# Designing a minibinder against TusB

The target is sulfurtransferase complex subunit TusB from Salinimonas.

Target sequence: MLISISNTTLSDDRLCMLRSMQNASVVLMGDGVYLCERLNDMGVDVMVYQPDAQTRGVDTSKYRTLNAASLVNLSDNHKTWVSW

Starting binder sequence: SPPPTEAEERAASEAQIRVYSRLASGADPDEVEREVDRVPNPLARAGAREVLRLFRAGRQDDAMESMESGRNTDVLVEALQNGPPDLRDRYLSQ

Co-folded model of the target and the binder:
């Protein structure tokens, strides 16, 4: 499963699910890029959509990043895509 | 039957996520089943029961994949518009 996060807040149930998933990819995009430090500190391995981080001035040097091509390739590697 | 409303779809998604979260945190599956049985929305209750069934069967990845999903078309459209031309050609050929 690919989970894309564009919201700056997540419910407790969603946070629990993120910490518990085994074969999922988490991508931060839009305003969700601001969550990178918080989710990383919780042990959630995240990728950051670089165009959205760049426009928001978010430092992504510590995270894996995606461009348009790699985002599309990632989406092809998962059966489902859920947008939060 | 008419299609589900946006509120009904959101309730179904939240019920599925709730069940997954409870079971992944080590909650008693019989307690979770009683919670699911109290879900008033039939669509939400059915989706939550399927997550519970798959998770109890040791099929946690299948339980995750059973959740309602859709392609994030807005993000894909943006990627295709801002990406290289061969990316668009790949999608048009599918």
């Amino acid at each position: 499963m690919l989970i894309s996060i564009s919201n700056t807040t997540l419910s407790d149930d969603r946070l629990c699910m993120l910490r518990s998933m085994q074969n999922a990819s988490v991508v931060l995009m839009g305003d969700g890029v601001y969550l990178c430090e918080r989710l990383n500190d919780m042990g959630v391995d995240v990728m950051v959509y670089q165009p959205d981080a760049q426009t928001r001035g978010v430092d992504t040097s510590k995270y894996r990043t995606l461009n348009a091509a790699s985002l599309v390739n990632l989406s092809d590697n998962h059966k489902t895509w859920v947008s939060w | 039957s008419p299609p589900p409303t946006e509120a009904e779809e959101r309730a179904a998604s939240e019920a599925q996520i709730r069940v997954y979260s409870r079971l992944a945190s080590g909650a008693d599956p019989d307690e979770v089943e009683r919670e699911v049985d109290r879900v008033p929305n039939p669509l939400a209750r059915a989706g939550a029961r399927e997550v519970l069934r798959l998770f109890r069967a040791g099929r946690q990845d299948d339980a995750m994949e059973s959740m309602e999903s859709g392609r994030n078309t807005d993000v894909l459209v943006e990627a295709l518009q801002n990406g290289p031309p061969d990316l668009r050609d790949r999608y048009l050929s599918q």

All structures and outcomes here come from computation, not from experiment.

## 1. I17V/M64Q

Problem: The starting design is the first template, meaning the best design so far. If you try I17V/M64Q in it, what outcome for binding do you anticipate?

Solution: A large predicted improvement. In the binder's first helix, Val17 keeps isoleucine's packing against target Asp13, Arg14 and Met17, but not Trp84. In helix 4, Gln64 lies against target Met1 and Met21 as methionine did, trading contact with Ala24 for a hydrogen bond to the Gln22 backbone. Combining packing with a polar tip may help, though either replacement could be responsible. This mutant becomes the template.

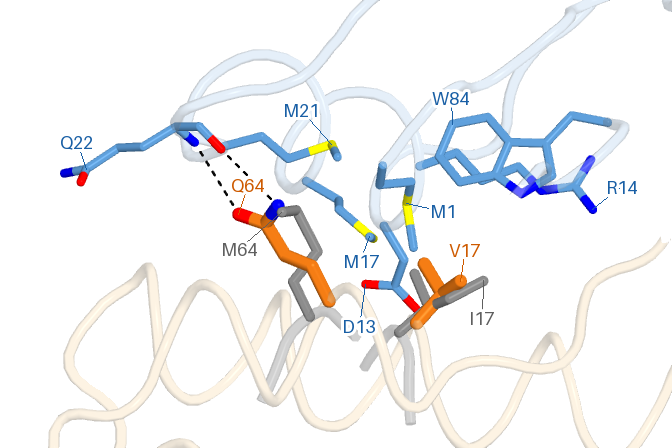
I17V/M64Q near target Met1, Asp13, Arg14, Met17, Met21 and Gln22, with old side chains gray, new ones orange and target residues blue. Each close-up shows one of several predicted models, with close polar atoms joined by dashes; the text follows the consensus of the predictions, so the two can differ.

## 2. N72I/Y91H

Problem: Does N72I/Y91H compromise predicted binding relative to the template?

Solution: Yes, severely, by prediction. The binder's loop residue Asn72 rests on target Trp81, while Tyr91 in helix 6 meets target Val72 and hydrogen-bonds to Asp76. Isoleucine is branched and nonpolar, and histidine has less reach than tyrosine, but the mutant cannot be placed reliably enough to tell what matters.

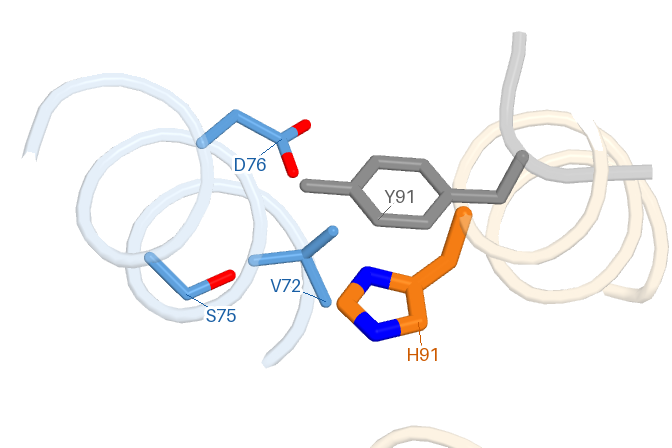
Y91H beside target Val72, Ser75 and Asp76.

## 3. M67F/V75T

Problem: Is the M67F/V75T mutant predicted to bind less well than the template?

Solution: No; better binding is predicted. In the binder's loop, Phe67 keeps methionine's contacts with target Met1 and Met17, plausible partners for an aromatic ring. In helix 5, Val75 sat against target Ala68, Leu71 and Trp81, whereas the similarly sized but more polar Thr75 meets Met29. Their contributions cannot be separated, and both enter the template.

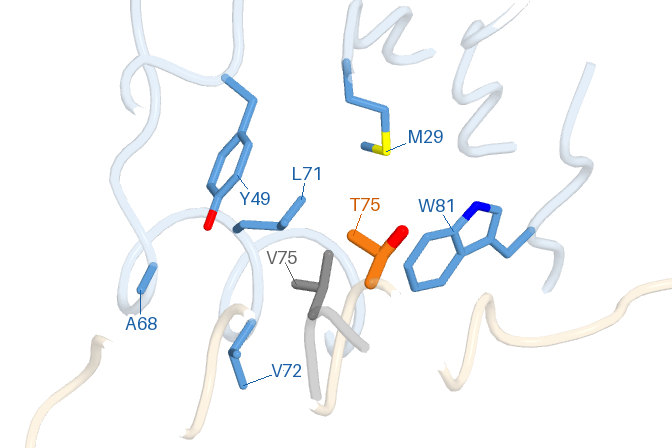
V75T among target Met29, Tyr49, Ala68, Leu71, Val72 and Trp81.

## 4. A24S/E65D

Problem: What is the binding outcome of A24S/E65D?

Solution: A large predicted reduction, with no dependable pose. Binder Ala24 in helix 1 only grazes target Ser20, but Glu65 in helix 4 hydrogen-bonds to target Thr80 and the Met1 backbone. Aspartate, one carbon shorter, may not reach these partners, although the serine could also contribute.

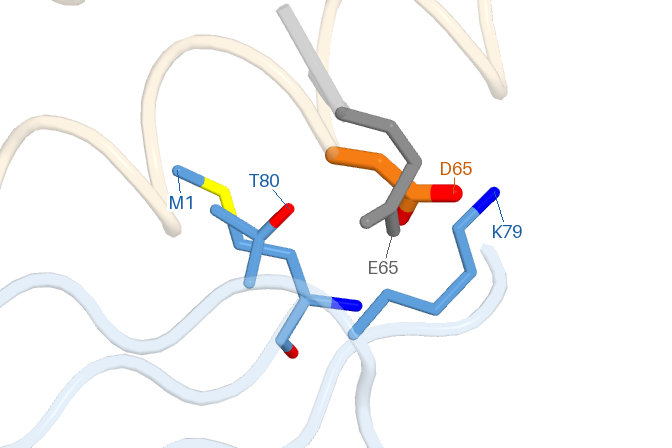
E65D overlaid on the template's pose, near target Met1, Lys79 and Thr80.

## 5. P29F/Y91L

Problem: Is P29F/Y91L expected to render the binder less effective at binding the target?

Solution: Yes, it is predicted to be less effective. Binder position 29, in helix 2, makes no lasting target contact as either residue. Tyr91 has none in this template, and Leu91 only brushes target Val72. Binder Ser69 loses its hydrogen bond to the target's Trp81 backbone, but the replaced residues' own contacts do not explain the decline.

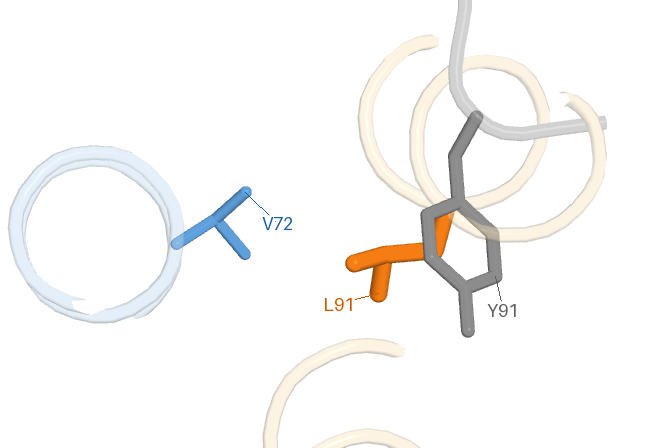
Y91L beside target Val72.

## 6. V17E/S69A

Problem: Could V17E/S69A weaken the modelled interaction with the target?

Solution: Yes, it likely weakens it greatly, and the modelled placement is unreliable. Glutamate brings negative charge to where binder Val17 packs against target Asp13, Arg14 and Met17. Alanine removes the hydroxyl of loop residue Ser69, which contacts target Thr80 and hydrogen-bonds to the Trp81 backbone. Either could be costly.

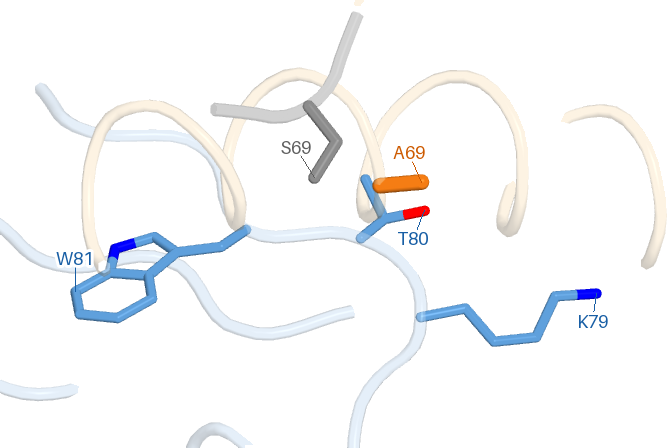
S69A overlaid on the template's pose, near target Lys79, Thr80 and Trp81.

## 7. N72Q/L80M

Problem: If you try N72Q/L80M, what do you anticipate for binding?

Solution: A predicted decline. Binder Asn72 rests on target Trp81, whereas the longer glutamine merely skims Ser83. In helix 5, Met80 gives up leucine's faint contact with target Val72. Binder Ser69 and Arg71 also lose hydrogen bonds. Together with the N72I mutant, this hints that the loop prefers asparagine, though neither replacement is tested alone.

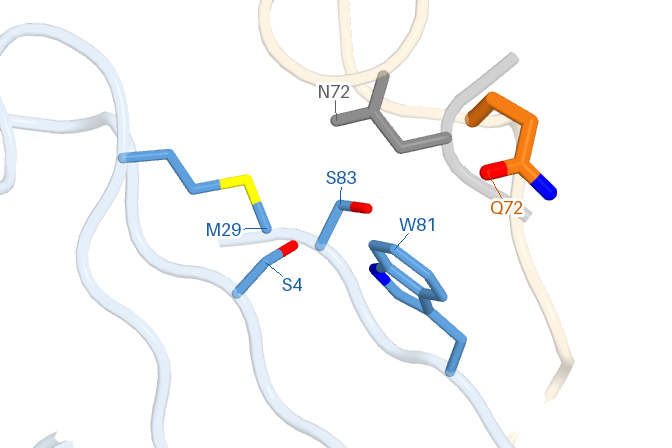
N72Q among target Ser4, Met29, Trp81 and Ser83.

## 8. D61N/E65D

Problem: Does D61N/E65D compromise predicted binding relative to the template?

Solution: Yes, the predicted loss is large. In binder helix 4, neutral Asn61 loses aspartate's hydrogen bond to target Asn23. Asp65 contacts target Lys79 instead of bonding to Met1 and Thr80, and binder Ser69 and Gly70 lose their bonds to target Trp81. Both E65D mutants fare badly, suggesting that glutamate's length matters.

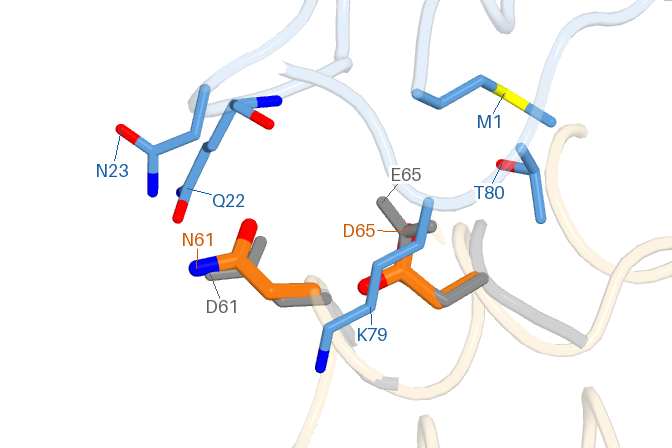
D61N/E65D near target Met1, Gln22, Asn23, Lys79 and Thr80.

## 9. Y20D/S21V

Problem: Is the Y20D/S21V mutant expected to bind less well than the template?

Solution: Yes, much weaker binding is predicted, and no credible pose emerges. In binder helix 1, Tyr20 covers target Met17 and Met21, a greasy surface that probably suits a small charged aspartate poorly. Ser21 fits against target Cys16 and hydrogen-bonds to Asp13, a bond that valine's side chain cannot make.

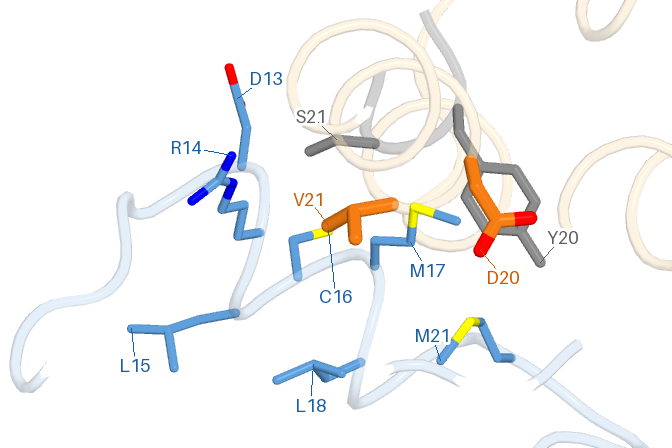
Y20D/S21V overlaid on the template's pose, near target Asp13, Cys16, Met17 and Met21.

## 10. L76I/A79Y

Problem: What is the binding outcome of L76I/A79Y?

Solution: A predicted reduction. In binder helix 5, Ile76 keeps leucine's contacts with target Val72 and Trp81. Ala79 sat against target Ala68, while tyrosine reaches Met29 and Tyr49 and hydrogen-bonds to Asp52. Binder Asn72 gains a bond to the target's Trp81 backbone, but Ser69 and Gly70 lose theirs. Accommodating the ring may disturb that loop.

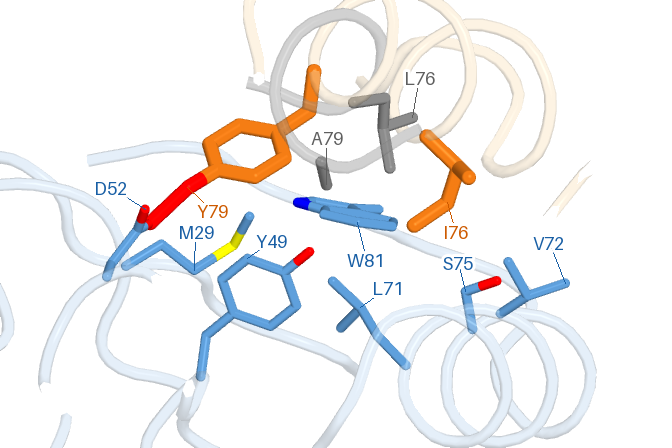
L76I/A79Y near target Met29, Tyr49, Asp52, Val72 and Trp81, with the old binder overlaid on the new pose.

## 11. R18H/L87F

Problem: Is R18H/L87F expected to render the binder less effective at binding the target?

Solution: Yes, far less effective in the prediction. In binder helix 1, Arg18 forms a salt bridge with target Asp13; histidine, usually neutral, offers only a hydrogen bond and packing. In helix 6, Phe87 adds target Val72 to leucine's contact with Ala69. The lost charge pair may outweigh that addition, and binder Ser69 also loses its bond to target Trp81.

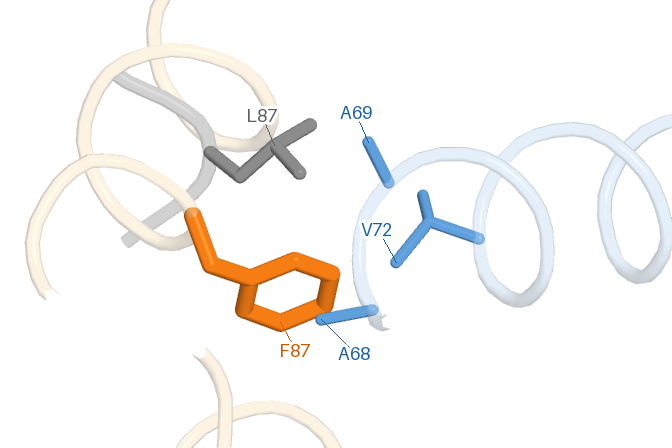
L87F near target Ala68, Ala69 and Val72, with the old binder overlaid on the new pose.

## 12. S13K/R71S

Problem: Could S13K/R71S weaken the modelled interaction with the target?

Solution: Yes, it is expected to weaken it sharply. The binder's loop residue Arg71 pairs with target Asp76, hydrogen-bonds to Ser75 and lies on Trp81; the short serine only grazes Trp81 and Ser83. In helix 1, Ser13 was near target Arg14 and Trp84, yet Lys13 meets Val72. The binder adopts a different pose, perhaps for want of the arginine's anchoring.

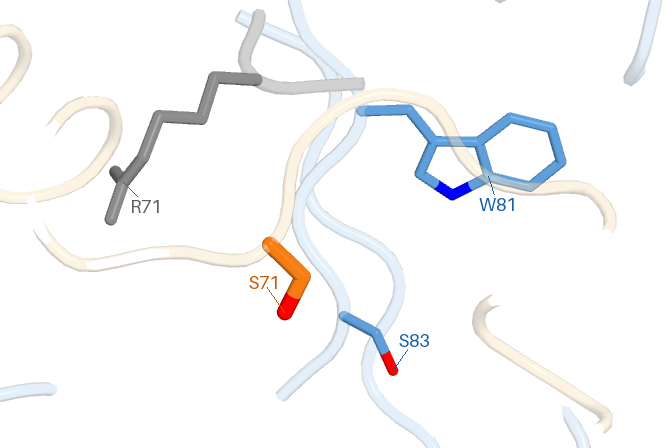
R71S near target Trp81 and Ser83, with the old binder overlaid on the new pose.

## 13. L80E/L87F

Problem: If you try L80E/L87F, what outcome for binding do you anticipate?

Solution: A predicted decline. Binder Glu80, like leucine, hardly reaches target Val72, and position 87 moves from target Ala69 to Ala68. Binder Arg71 loses its salt bridge to target Asp76, and Asn72 leaves target Trp81. The added charge or the bulkier ring may unsettle this region; neither L87F mutant improves on the template.

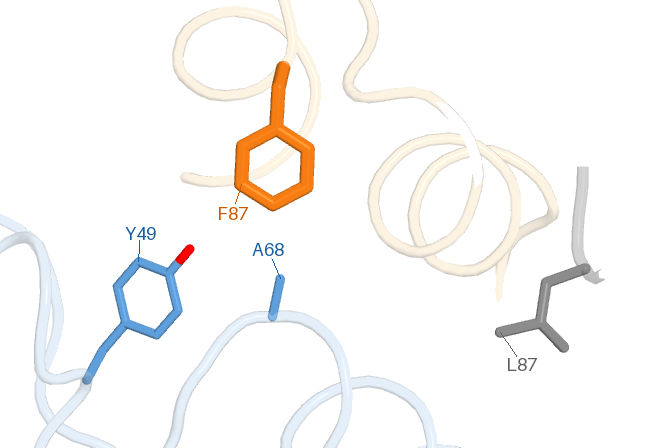
L87F near target Tyr49 and Ala68, with the old binder overlaid on the new pose.

## 14. R18L/A24F

Problem: Does R18L/A24F compromise predicted binding relative to the template?

Solution: Yes, heavily, by prediction, leaving the pose uncertain. Leucine cannot reproduce binder Arg18's salt bridge to target Asp13, and phenylalanine adds bulk where binder Ala24 just reaches target Ser20. Both mutants lacking Arg18 fare badly, but so do both lacking Ala24, so the cause remains open.

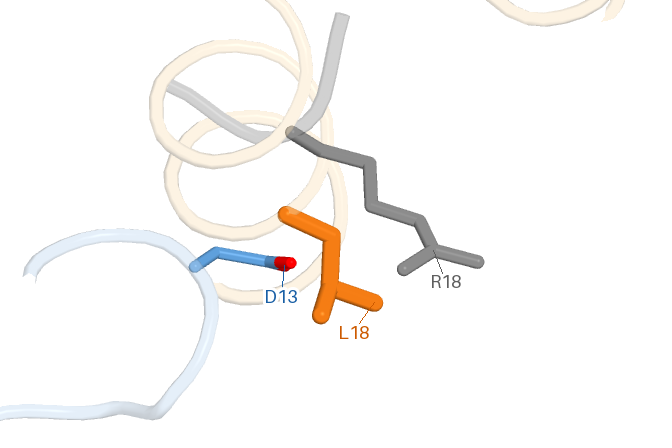
R18L overlaid on the template's pose, beside target Asp13.

## 15. Q64Y/A79F

Problem: Is the Q64Y/A79F mutant predicted to bind less well than the template?

Solution: Yes, far weaker binding is expected. Binder Tyr64 retains glutamine's packing on target Met1 and Met21, but bonds to the backbone of Asn23 rather than Gln22. Binder position 79 leaves target Ala68 for Met29 and Trp81. The pose shifts, and binder Tyr20 loses target Met21. As with A79Y, added bulk may cost contacts elsewhere.

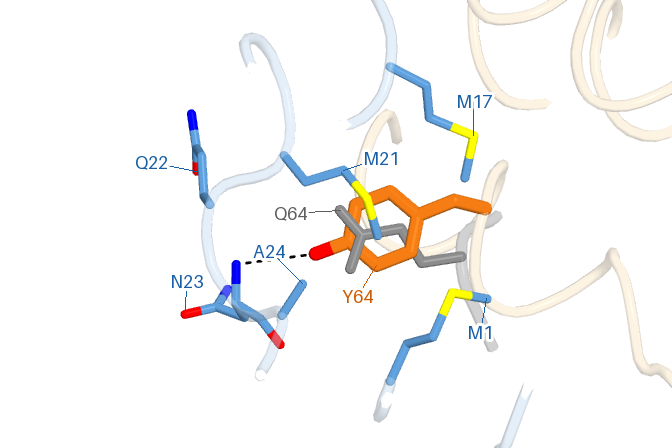
Q64Y near target Met1, Met21, Gln22 and Asn23.

## 16. E68V/G70V

Problem: What is the binding outcome of E68V/G70V?

Solution: A predicted improvement. In the binder's loop, position 68 only brushes target Val82, before and after. Val70 keeps glycine's backbone pairing with target Trp81 and extends it to Ser83. Valine favors extended backbones, so either replacement may help the loop lie along this target strand. Binder Phe67 gains target Val82 and Val17 regains Trp84, although binder Gln60, Asp61 and Gln64 lose hydrogen bonds. Both replacements are kept.

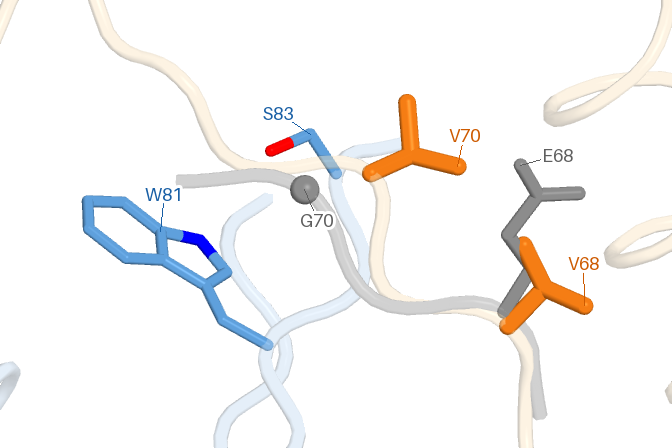
E68V/G70V beside target Trp81 and Ser83.

## What this target wants from a binder

The best design carries I17V/M64Q/M67F/E68V/G70V/V75T. It has a confidently modelled interface and is predicted to bind far better than the start.

Final binder sequence: SPPPTEAEERAASEAQVRVYSRLASGADPDEVEREVDRVPNPLARAGAREVLRLFRAGRQDDAQESFVSVRNTDTLVEALQNGPPDLRDRYLSQ

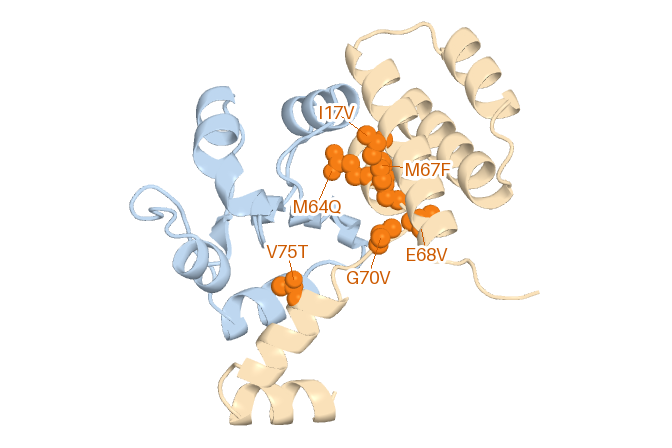
The whole final complex, with the target pale blue, the binder pale orange and side chains that differ from the start as orange spheres.

Because replacements come in pairs, individual preferences are inferences. The predictions favor a binder loop that pairs its backbone with the target strand at Trp81 and Ser83 through Val70. Around it, they favor the long acidic Glu65 for reaching target Met1 and Thr80, a hydrogen-bonding Ser69, and Arg71 and Asn72 against target Trp81.

The target's Met1, Met17 and Met21 suit packing from binder Val17, Tyr20, Gln64 and Phe67. Nearby, target Asp13 takes a positive Arg18 and the small hydroxyl of Ser21, while target Arg14 pairs with binder Glu14. Over target Met29, Ala68, Ala69 and Val72, small or aliphatic binder residues are favored: Thr75, Leu76, Ala79, Leu80 and Leu87.

The predictions argue against shortening binder Glu65, removing the charge of Arg18 or Arg71, putting acids at binder positions 17 or 20, and placing aromatic rings at 79 or 87, especially where the added contacts come at the expense of the loop's hold on the target strand.